# Reshaping a nanobody against a Paracoccus solute binding protein

A tryptophan on a short helix marked this binding site, with a loop running away from it and a sheet dotted with acidic side chains alongside. The target was a transferrin-binding protein-like solute binding protein from Paracoccus, and the binder was a nanobody. All structures and binding effects here came from a prediction model, not from laboratory measurements.

Target sequence: MGLLEDWENAPYTTVSQMPQTGTATYRGVAMYGEGEVLSSAEMQANFANDSISGRLHNFQAQNGTPISGEVAIRNGVITGAEYSATLAGQLSAAGERASVSGTAYGDFSGRQAEIVDGSISAQVETSYGTEYVSGEMILKR

Starting nanobody: QVQLVESGGGLVQAEGSLRLSCLVSGDVFSSAALGWYRQAPGKQREFVARIFRYGGINYADSVRGRFTISKDNSKKTLYLQMGSLQPEDTAVYYCRLKGPGGYWGQGTQVTVSS

Folding the sequences together gives this model.
């Protein structure tokens, strides 16, 4: 059973089921442009202070274009069984640098918040202008 | 209580088109991840397409470019527009809402003749 199947079958975590202490590290994958680009994703949650952060890295274009750099998931706040965060980073592809900014919003799933997902909305700025990119991620601990 | 009711299946010739609908009862439609799966006889149910809670879309590679998932929040209806249909698309198609208790519909049969 894969990560996506586990996510599909897990119930959303209720507020009462959310951990109240401790930390967790989640690892998974993100997809952008309906799968044209993939990346690794990791996030760290601290349930005692309701913070969450992480990074998107190891970007892979389906067309084979090399992509380097990372995007940080910053200033994340857990509210109930949901979270929001900002995105900031720099990528390079085909000799072009890109500044990335944006937001992520998501939910926890499982009876002990075993899975976290996220929807990514990003602005990618290059010398050619601004492109808007969406992505989806699923991570587990 | 959540119920999902698929419709729009039928018999169609290869290269034809169909539009499936899934009506979702309850107040969870606009706040849920929704998707389509299919199951051919003797095979495991497989993913077709999904709309995530905040609007992202995924397709299985086998249907990318031929199928389009969409939804209408006011009608609480999920759609699958299927084009360029091939005999291997023959299956029972199910809509799914993420959550406990197996939020699946009863399915609608799609049969593509060569």
């Amino acid at each position: 059973m894969g990560l996506l199947e586990d996510w599909e079958n897990a119930p959303y975590t209720t507020v009462s089921q959310m951990p109240q202490t401790g930390t967790a590290t989640y690892r998974g994958v993100a997809m952008y442009g309906e799968g044209e680009v993939l990346s690794s994703a990791e996030m760290q949650a601290n349930f005692a202070n309701d913070s969450i952060s992480g990074r998107l890295h190891n970007f892979q274009a389906q067309n084979g274009t090399p992509i380097s750099g990372e995007v940080a998931i910053r200033n994340g706040v857990i509210t109930g069984a949901e979270y929001s965060a900002t995105l900031a980073g720099q990528l390079s592809a085909a000799g072009e640098r890109a500044s990335v900014s944006g937001t992520a919003y998501g939910d926890f799933s499982g009876r002990q918040a075993e899975i976290v997902d996220g929807s990514i909305s990003a602005q990618v700025e290059t010398s050619y202008g601004t492109e808007y990119v969406s992505g989806e991620m699923i991570l587990k601990r | 209580q959540v119920q999902l009711v698929e419709s729009g299946g039928g018999l169609v010739q290869a290269e034809g088109s169909l539009r499936l609908s899934c009506l979702v009862s309850g107040d969870v439609f606009s706040s849920a991840a929704l998707g389509w799966y299919r199951q051919a006889p003797g095979k495991q149910r497989e993913f077709v397409a999904r709309i995530f809670r905040y609007g992202g879309i995924n397709y299985a590679d086998s249907v990318r470019g031929r199928f389009t998932i969409s939804k209408d929040n006011s009608k609480k209806t999920l759609y699958l527009q299927m084009g360029s249909l091939q005999p291997e698309d023959t299956a029972v198609y199910y809509c799914r809402l993420k959550g406990p208790g197996g939020y699946w519909g009863q399915g609608t049969q799609v049969t593509v003749s060569s």

Residues were numbered sequentially along each chain, without an antibody scheme. That tryptophan, the target's W7, began against the binder's A33, R50, F52 and K98. Each design was built on the best so far, the incumbent, and compared with it.

## N58Q + Y59R

In CDR2, N58 only grazed the target's M31, and Y59 its E34. Against the starting design, N58Q + Y59R was predicted to make a far better binder, and it became the incumbent.

Q58 packed against the target's M31, while R59 formed a salt bridge with its E34 and a hydrogen bond to that residue's backbone. Longer reach and a complementary charge probably helped, though neither mutation was tested alone.

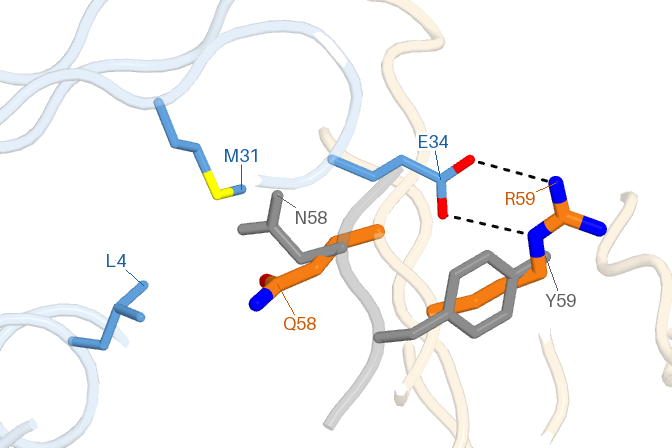
N58Q + Y59R near the target's M31 and E34, with old side chains gray, new ones orange and target residues blue. In every panel, a dashed line is a polar contact in that particular model; the text counts only contacts that most of the models share.

## A32S + G56Y

A32 in CDR1 had no steady contact, and G56 in CDR2 just brushed the target's E136. The variant was predicted to bind tighter than the incumbent, and both mutations were kept.

S32 only skimmed the target's Y12. Y56 lay across the target's M31, S134, G135 and E136 and hydrogen-bonded to its E34 backbone. A flat ring may suit a strand where glycine leaves the surface open.

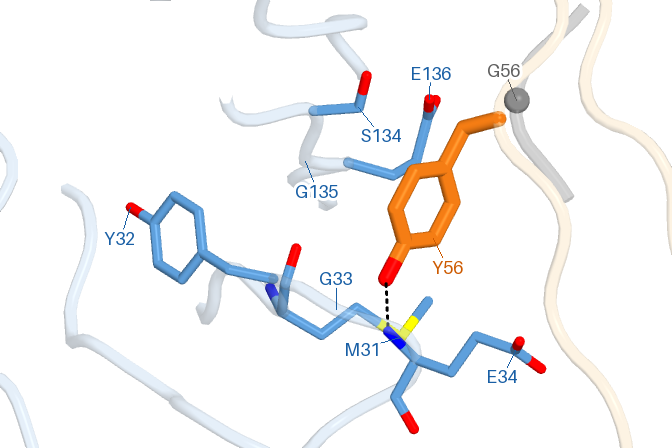
G56Y beside the target's M31, S134, G135 and E136.

## Y56Q + I57E

Y56 covered that strand, while neighboring I57 hardly reached the target's E34. Predicted affinity worsened with Y56Q + I57E, so the incumbent stayed.

Q56 hydrogen-bonded to the target's S134 and the backbone of its I120 and G135, but packed only on G135. E57 added an acid near the target's acidic E34. Lost packing or charge repulsion could have outweighed the new bonds.

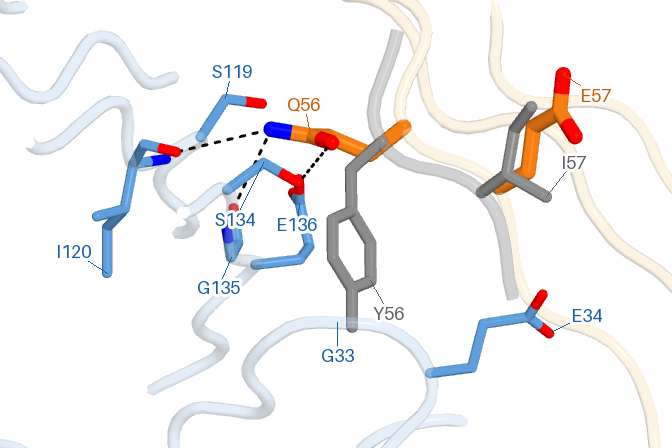
Y56Q + I57E with the target's E34, I120, S134 and G135.

## Y54H + P100G

Y54 in CDR2 rested on the target's Y105, G106 and S119, and P100 in CDR3 on its P11. The pair was predicted to be unfavorable for binding and was dropped.

H54 hydrogen-bonded to the target's D107 and still met S119, but left Y105 and G106. G100 made no lasting contact. Both side chains shrank, and glycine may also have loosened CDR3.

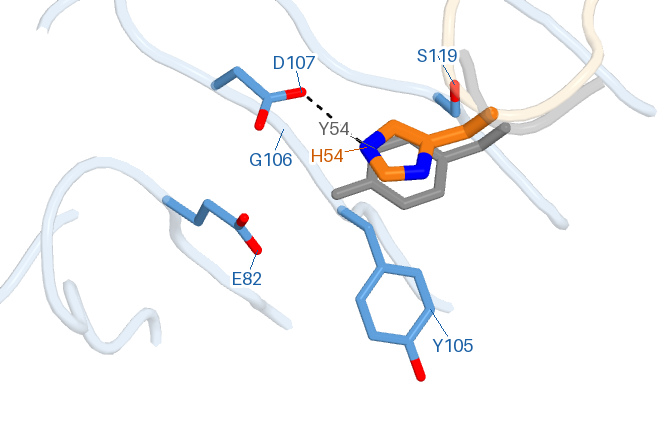
Y54H with the target's Y105, G106, D107 and S119.

## R96A + K98I

In CDR3, R96 hydrogen-bonded to the target's N9 and E8 backbone. K98 packed on the target's W7, E8 and Y12, and bonded to its S109 and the backbone of W7 and A10. The expected effect on affinity was severely detrimental, and the incumbent stood.

The model could not place this binder reliably. Backbone carbonyls at the end of a helix welcome positively charged donors, and neither alanine nor isoleucine could supply one.

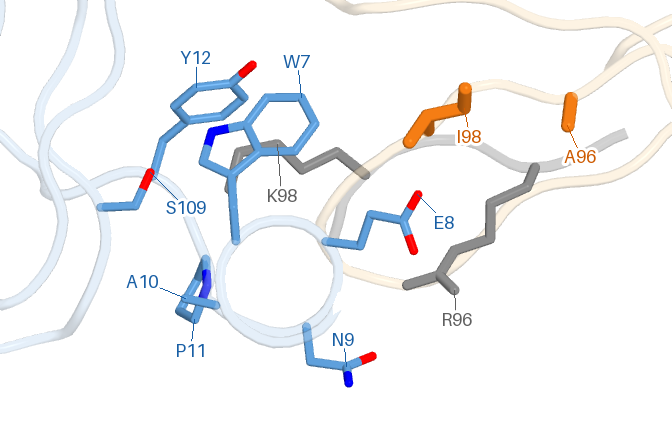
R96A + K98I by the target's W7, E8, N9, A10 and S109.

## Y56G + R59Y

These mutations restored starting residues, removing Y56 from the target's S134 to E136 strand and R59 from its salt bridge with the target's E34. They were predicted to destabilize the complex greatly and were discarded.

G56 made only a backbone hydrogen bond to the target's E136. Y59 packed on the target's E34 without pairing with its charge. Either loss could have been responsible.

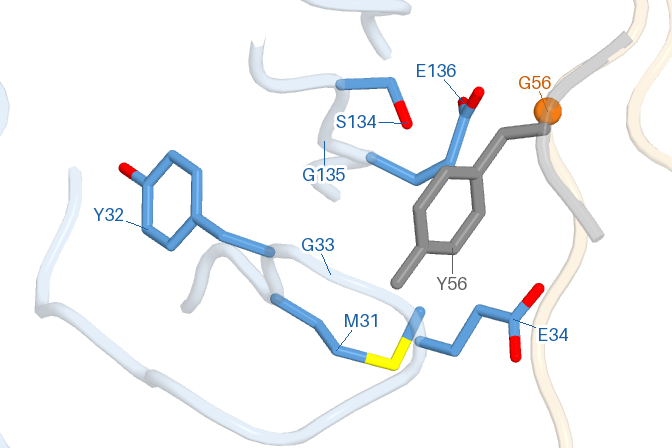
Y56G against the target's M31, S134, G135 and E136.

## F52A + R59D

F52 in CDR2 sat among the target's L4, W7, M31 and E136, while R59 held its E34. Against the incumbent, F52A + R59D was predicted to leave a far poorer binder, and it went no further.

No trustworthy pose emerged. Alanine presumably left a hydrophobic hollow unfilled, while aspartate turned attraction to the target's E34 into repulsion.

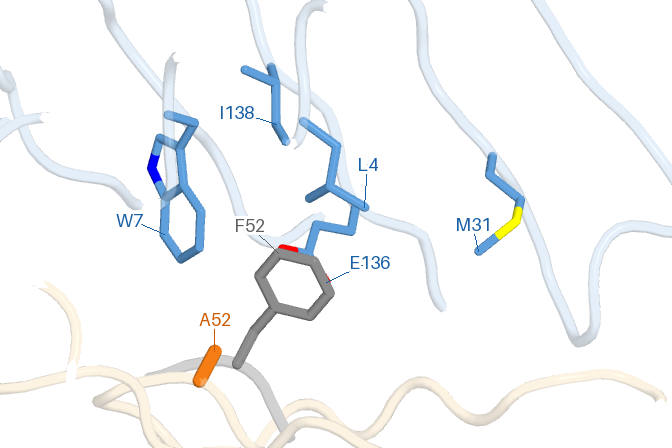
F52A amid the target's L4, W7, M31, E136 and I138.

## A33F + R53H

A33 in CDR1 packed on the target's W7 and made a backbone hydrogen bond to its Y12. R53 in CDR2 formed salt bridges with the target's E82 and D107. The variant was predicted to bind much more weakly and was set aside.

H53 hydrogen-bonded to the target's Y12 and D107, without salt bridges. F33 pressed on the target's W7 and E8, while the binder's R50 and Y37 lost their packing there. The ring may have crowded its neighbors off the helix.

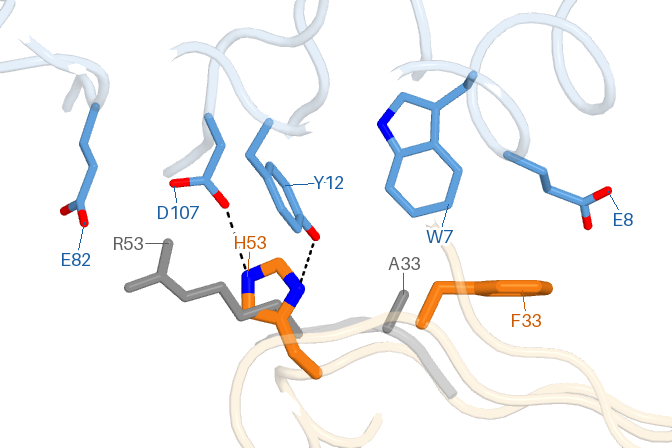
A33F + R53H with the target's W7, E8, Y12, E82 and D107.

## F52W + Y54M

F52 filled the space by the target's L4, W7 and M31, and Y54 lay on its Y105, G106 and S119. Predicted affinity fell sharply, leaving the incumbent in place.

Without a dependable pose, contacts could not explain the result. Tryptophan may have been too large, or flexible methionine a poor substitute for a flat ring.

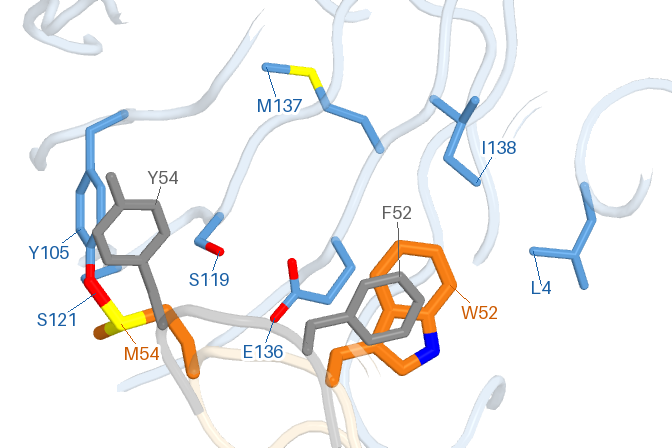
F52W + Y54M near the target's L4, Y105, S119 and I138.

## S32Y + I57R

S32 and I57 lay at the margins, grazing the target's Y12 and E34 respectively. S32Y + I57R was predicted to be about neutral for binding and was not adopted.

The binder's Y32 packed on the target's Y12, but R57 found no steady partner, and R59 and R96 lost hydrogen bonds to the target's backbone. Gains and losses may have canceled.

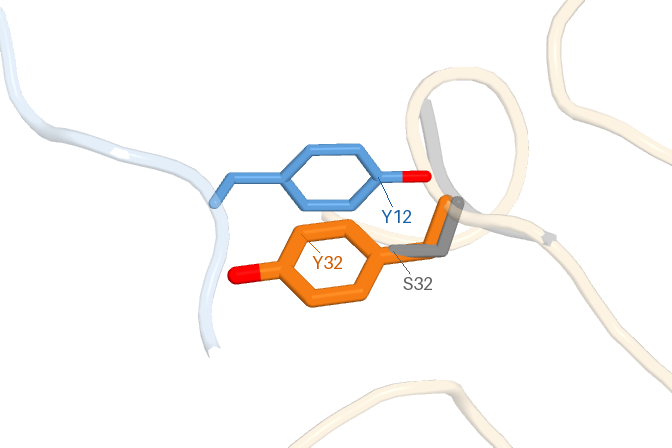
S32Y beside the target's Y12.

## P100Y + G102L

In CDR3, P100 touched the target's P11, and G102 had no regular contact. The expected effect on affinity was beneficial, and this design became the incumbent.

Y100 packed on the target's Y12 and T14, and L102 covered its N9, A10 and P11. The binder's G99 switched its backbone hydrogen bond from the target's E8 to Y12. Together, the larger side chains seemed to seat CDR3 along more of the target loop.

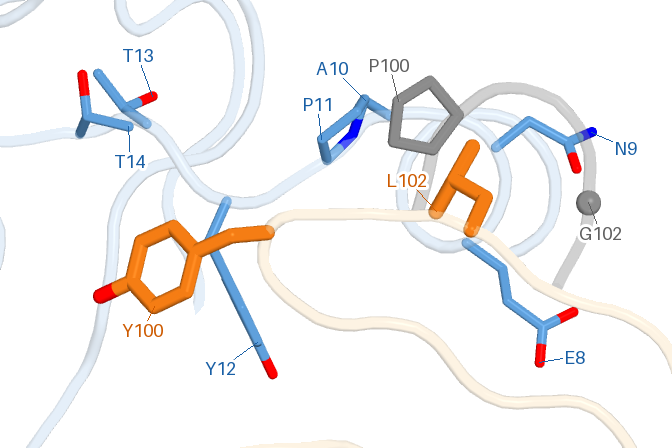
P100Y + G102L along the target's N9 to T14, with the old binder laid onto the new pose.

## K98T + L102I

K98 still held the target's W7, A10 and S109 through hydrogen bonds, and L102 spanned its N9 to P11. The mutations were predicted to destabilize the complex and were not kept.

T98 only brushed the target's E8 and Y12, and I102 met N9 alone. Threonine was probably too short to replace lysine, and isoleucine's earlier branch may have fitted the loop less well.

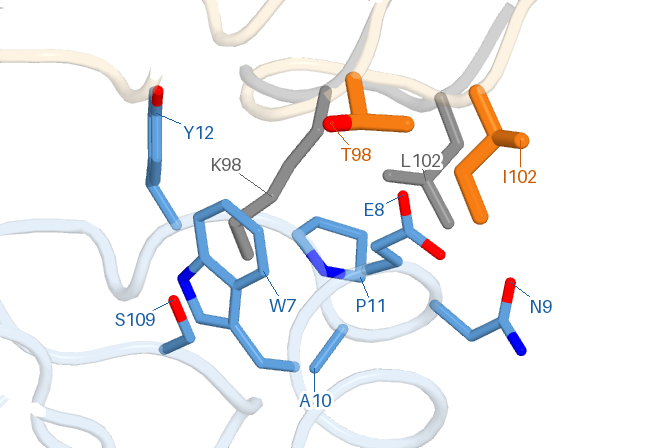
K98T + L102I with the target's W7, N9, A10, P11 and S109.

## S31A + Y56G

The binder's S31 in CDR1 skimmed the target's Y12. Y56 covered the target's M31 and S134 to E136, now bonding to its G33 backbone. S31A + Y56G was predicted to leave binding about unchanged, so the incumbent remained.

A31 stayed peripheral, and G56 hardly reached the target's E136. The contacts did not explain why losing so much packing cost nothing evident. Perhaps the remodeled CDR3 compensated, or the earlier Y56G + R59Y loss owed more to position 59.

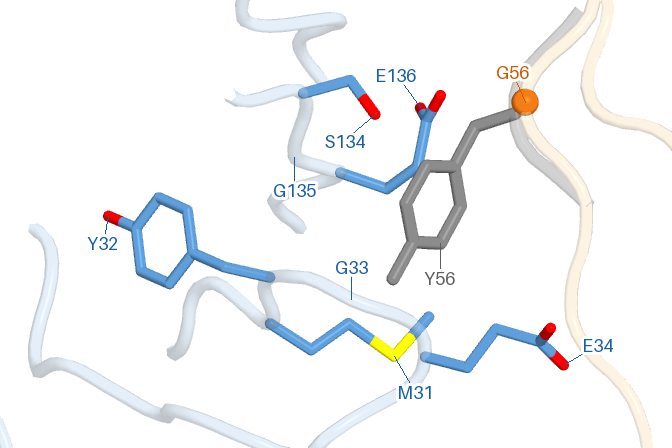
Y56G by the target's M31, G33, S134, G135 and E136.

## R53L + G101R

R53 packed on the target's Y12 and formed a salt bridge with its D107, while G101 in CDR3 had no stable partner. Variant and incumbent were predicted to bind about equally, and the incumbent was retained.

L53 only grazed the target's Y12 and D107, and R101 its P11. The salt bridge therefore looked dispensable here, unless the new arginine's charge offset its loss.

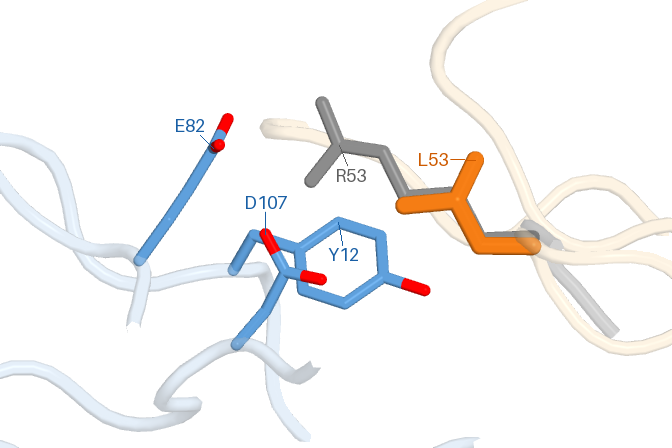
R53L near the target's Y12, E82 and D107.

## R53Y + L102I

R53 again started paired with the target's D107, and L102 lay over its N9, A10 and P11. Predicted affinity worsened greatly, and the design was dropped.

Y53 made scant contact, and I102 missed the target's A10. The binder's Y37, R50 and F52 also lost some packing on the target helix. Since leucine had been tolerated at 53, the bulky ring or the isoleucine seemed likelier culprits than the missing salt bridge alone.

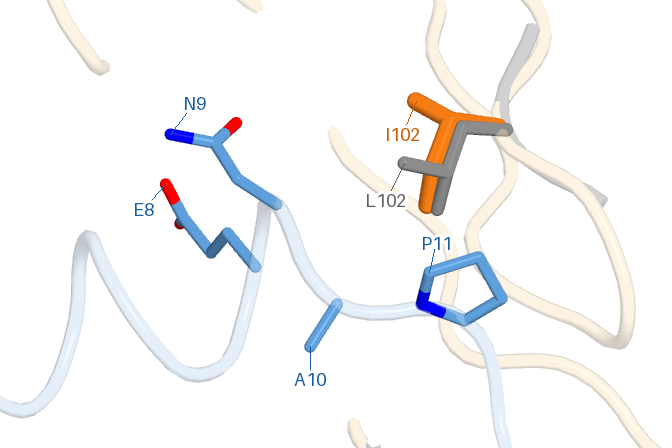
L102I beside the target's N9, A10 and P11.

## Y56K + Y100R

Y56 lay on the target's M31 and S134 to E136, and Y100 on its Y12 and T14. Y56K + Y100R was predicted to be unfavorable for binding and was not carried forward.

K56 kept the bond to the target's G33 backbone but left M31 and S134. R100 merely skimmed the target loop. With glycine tolerated at 56, lost packing at 100 was a plausible cause, though lysine may have carried its own cost.

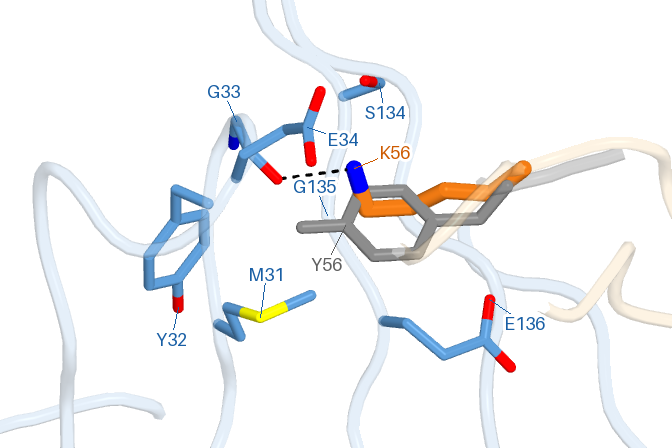
Y56K with the target's M31, G33, S134, G135 and E136.

## Y54F + G99A

Y54 packed on the target's Y105, D107 and S119 and hydrogen-bonded to D107. G99 in CDR3 paired backbone to backbone with the target's Y12. The expected effect on affinity was detrimental, and the incumbent held.

F54 still packed on the sheet but had no hydroxyl for the target's D107. A99 kept its backbone bond, although K98 and L102 lost some packing. The missing hydroxyl or a subtly shifted CDR3 could account for the decline.

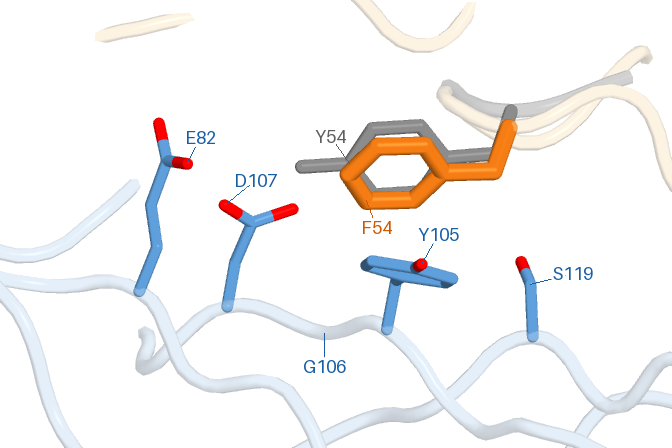
Y54F with the target's Y105, G106, D107 and S119.

## The final design and what this target wants

The best design combined A32S + G56Y + N58Q + Y59R + P100Y + G102L. It was predicted to bind far better than the start, with a confidently modelled interface.

Final nanobody: QVQLVESGGGLVQAEGSLRLSCLVSGDVFSSSALGWYRQAPGKQREFVARIFRYGYIQRADSVRGRFTISKDNSKKTLYLQMGSLQPEDTAVYYCRLKGYGLYWGQGTQVTVSS

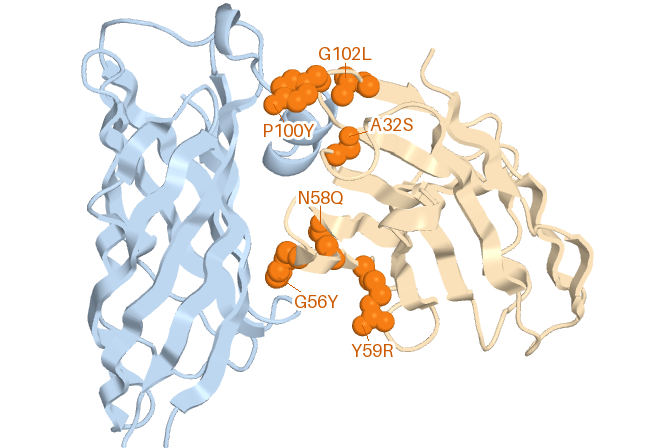
The final complex, with the target pale blue, the binder pale orange and side chains that differ from the start as orange spheres.

Mutations always came in pairs, so preferences at single positions remained inferences. Around the target's helix, the predictions favored a small binder residue at 33, phenylalanine at 52, and long, positively charged donors at 96 and 98. The binder's Y37 and R50 also engaged the target's E8 there.

Along the target's loop, they favored glycine at binder position 99, tyrosine at 100 and leucine at 102. Elsewhere, they favored tyrosine at 54 for the target's D107, glutamine at 58 for its M31, and arginine at 59 for its E34. Tyrosine at 56 packed broadly and arginine at 53 supplied a salt bridge, but each could be lost in the final background.

The predictions argued against acids near the target's E34, rings at binder positions 33 or 53, resizing F52, shortening K98, and isoleucine at 102.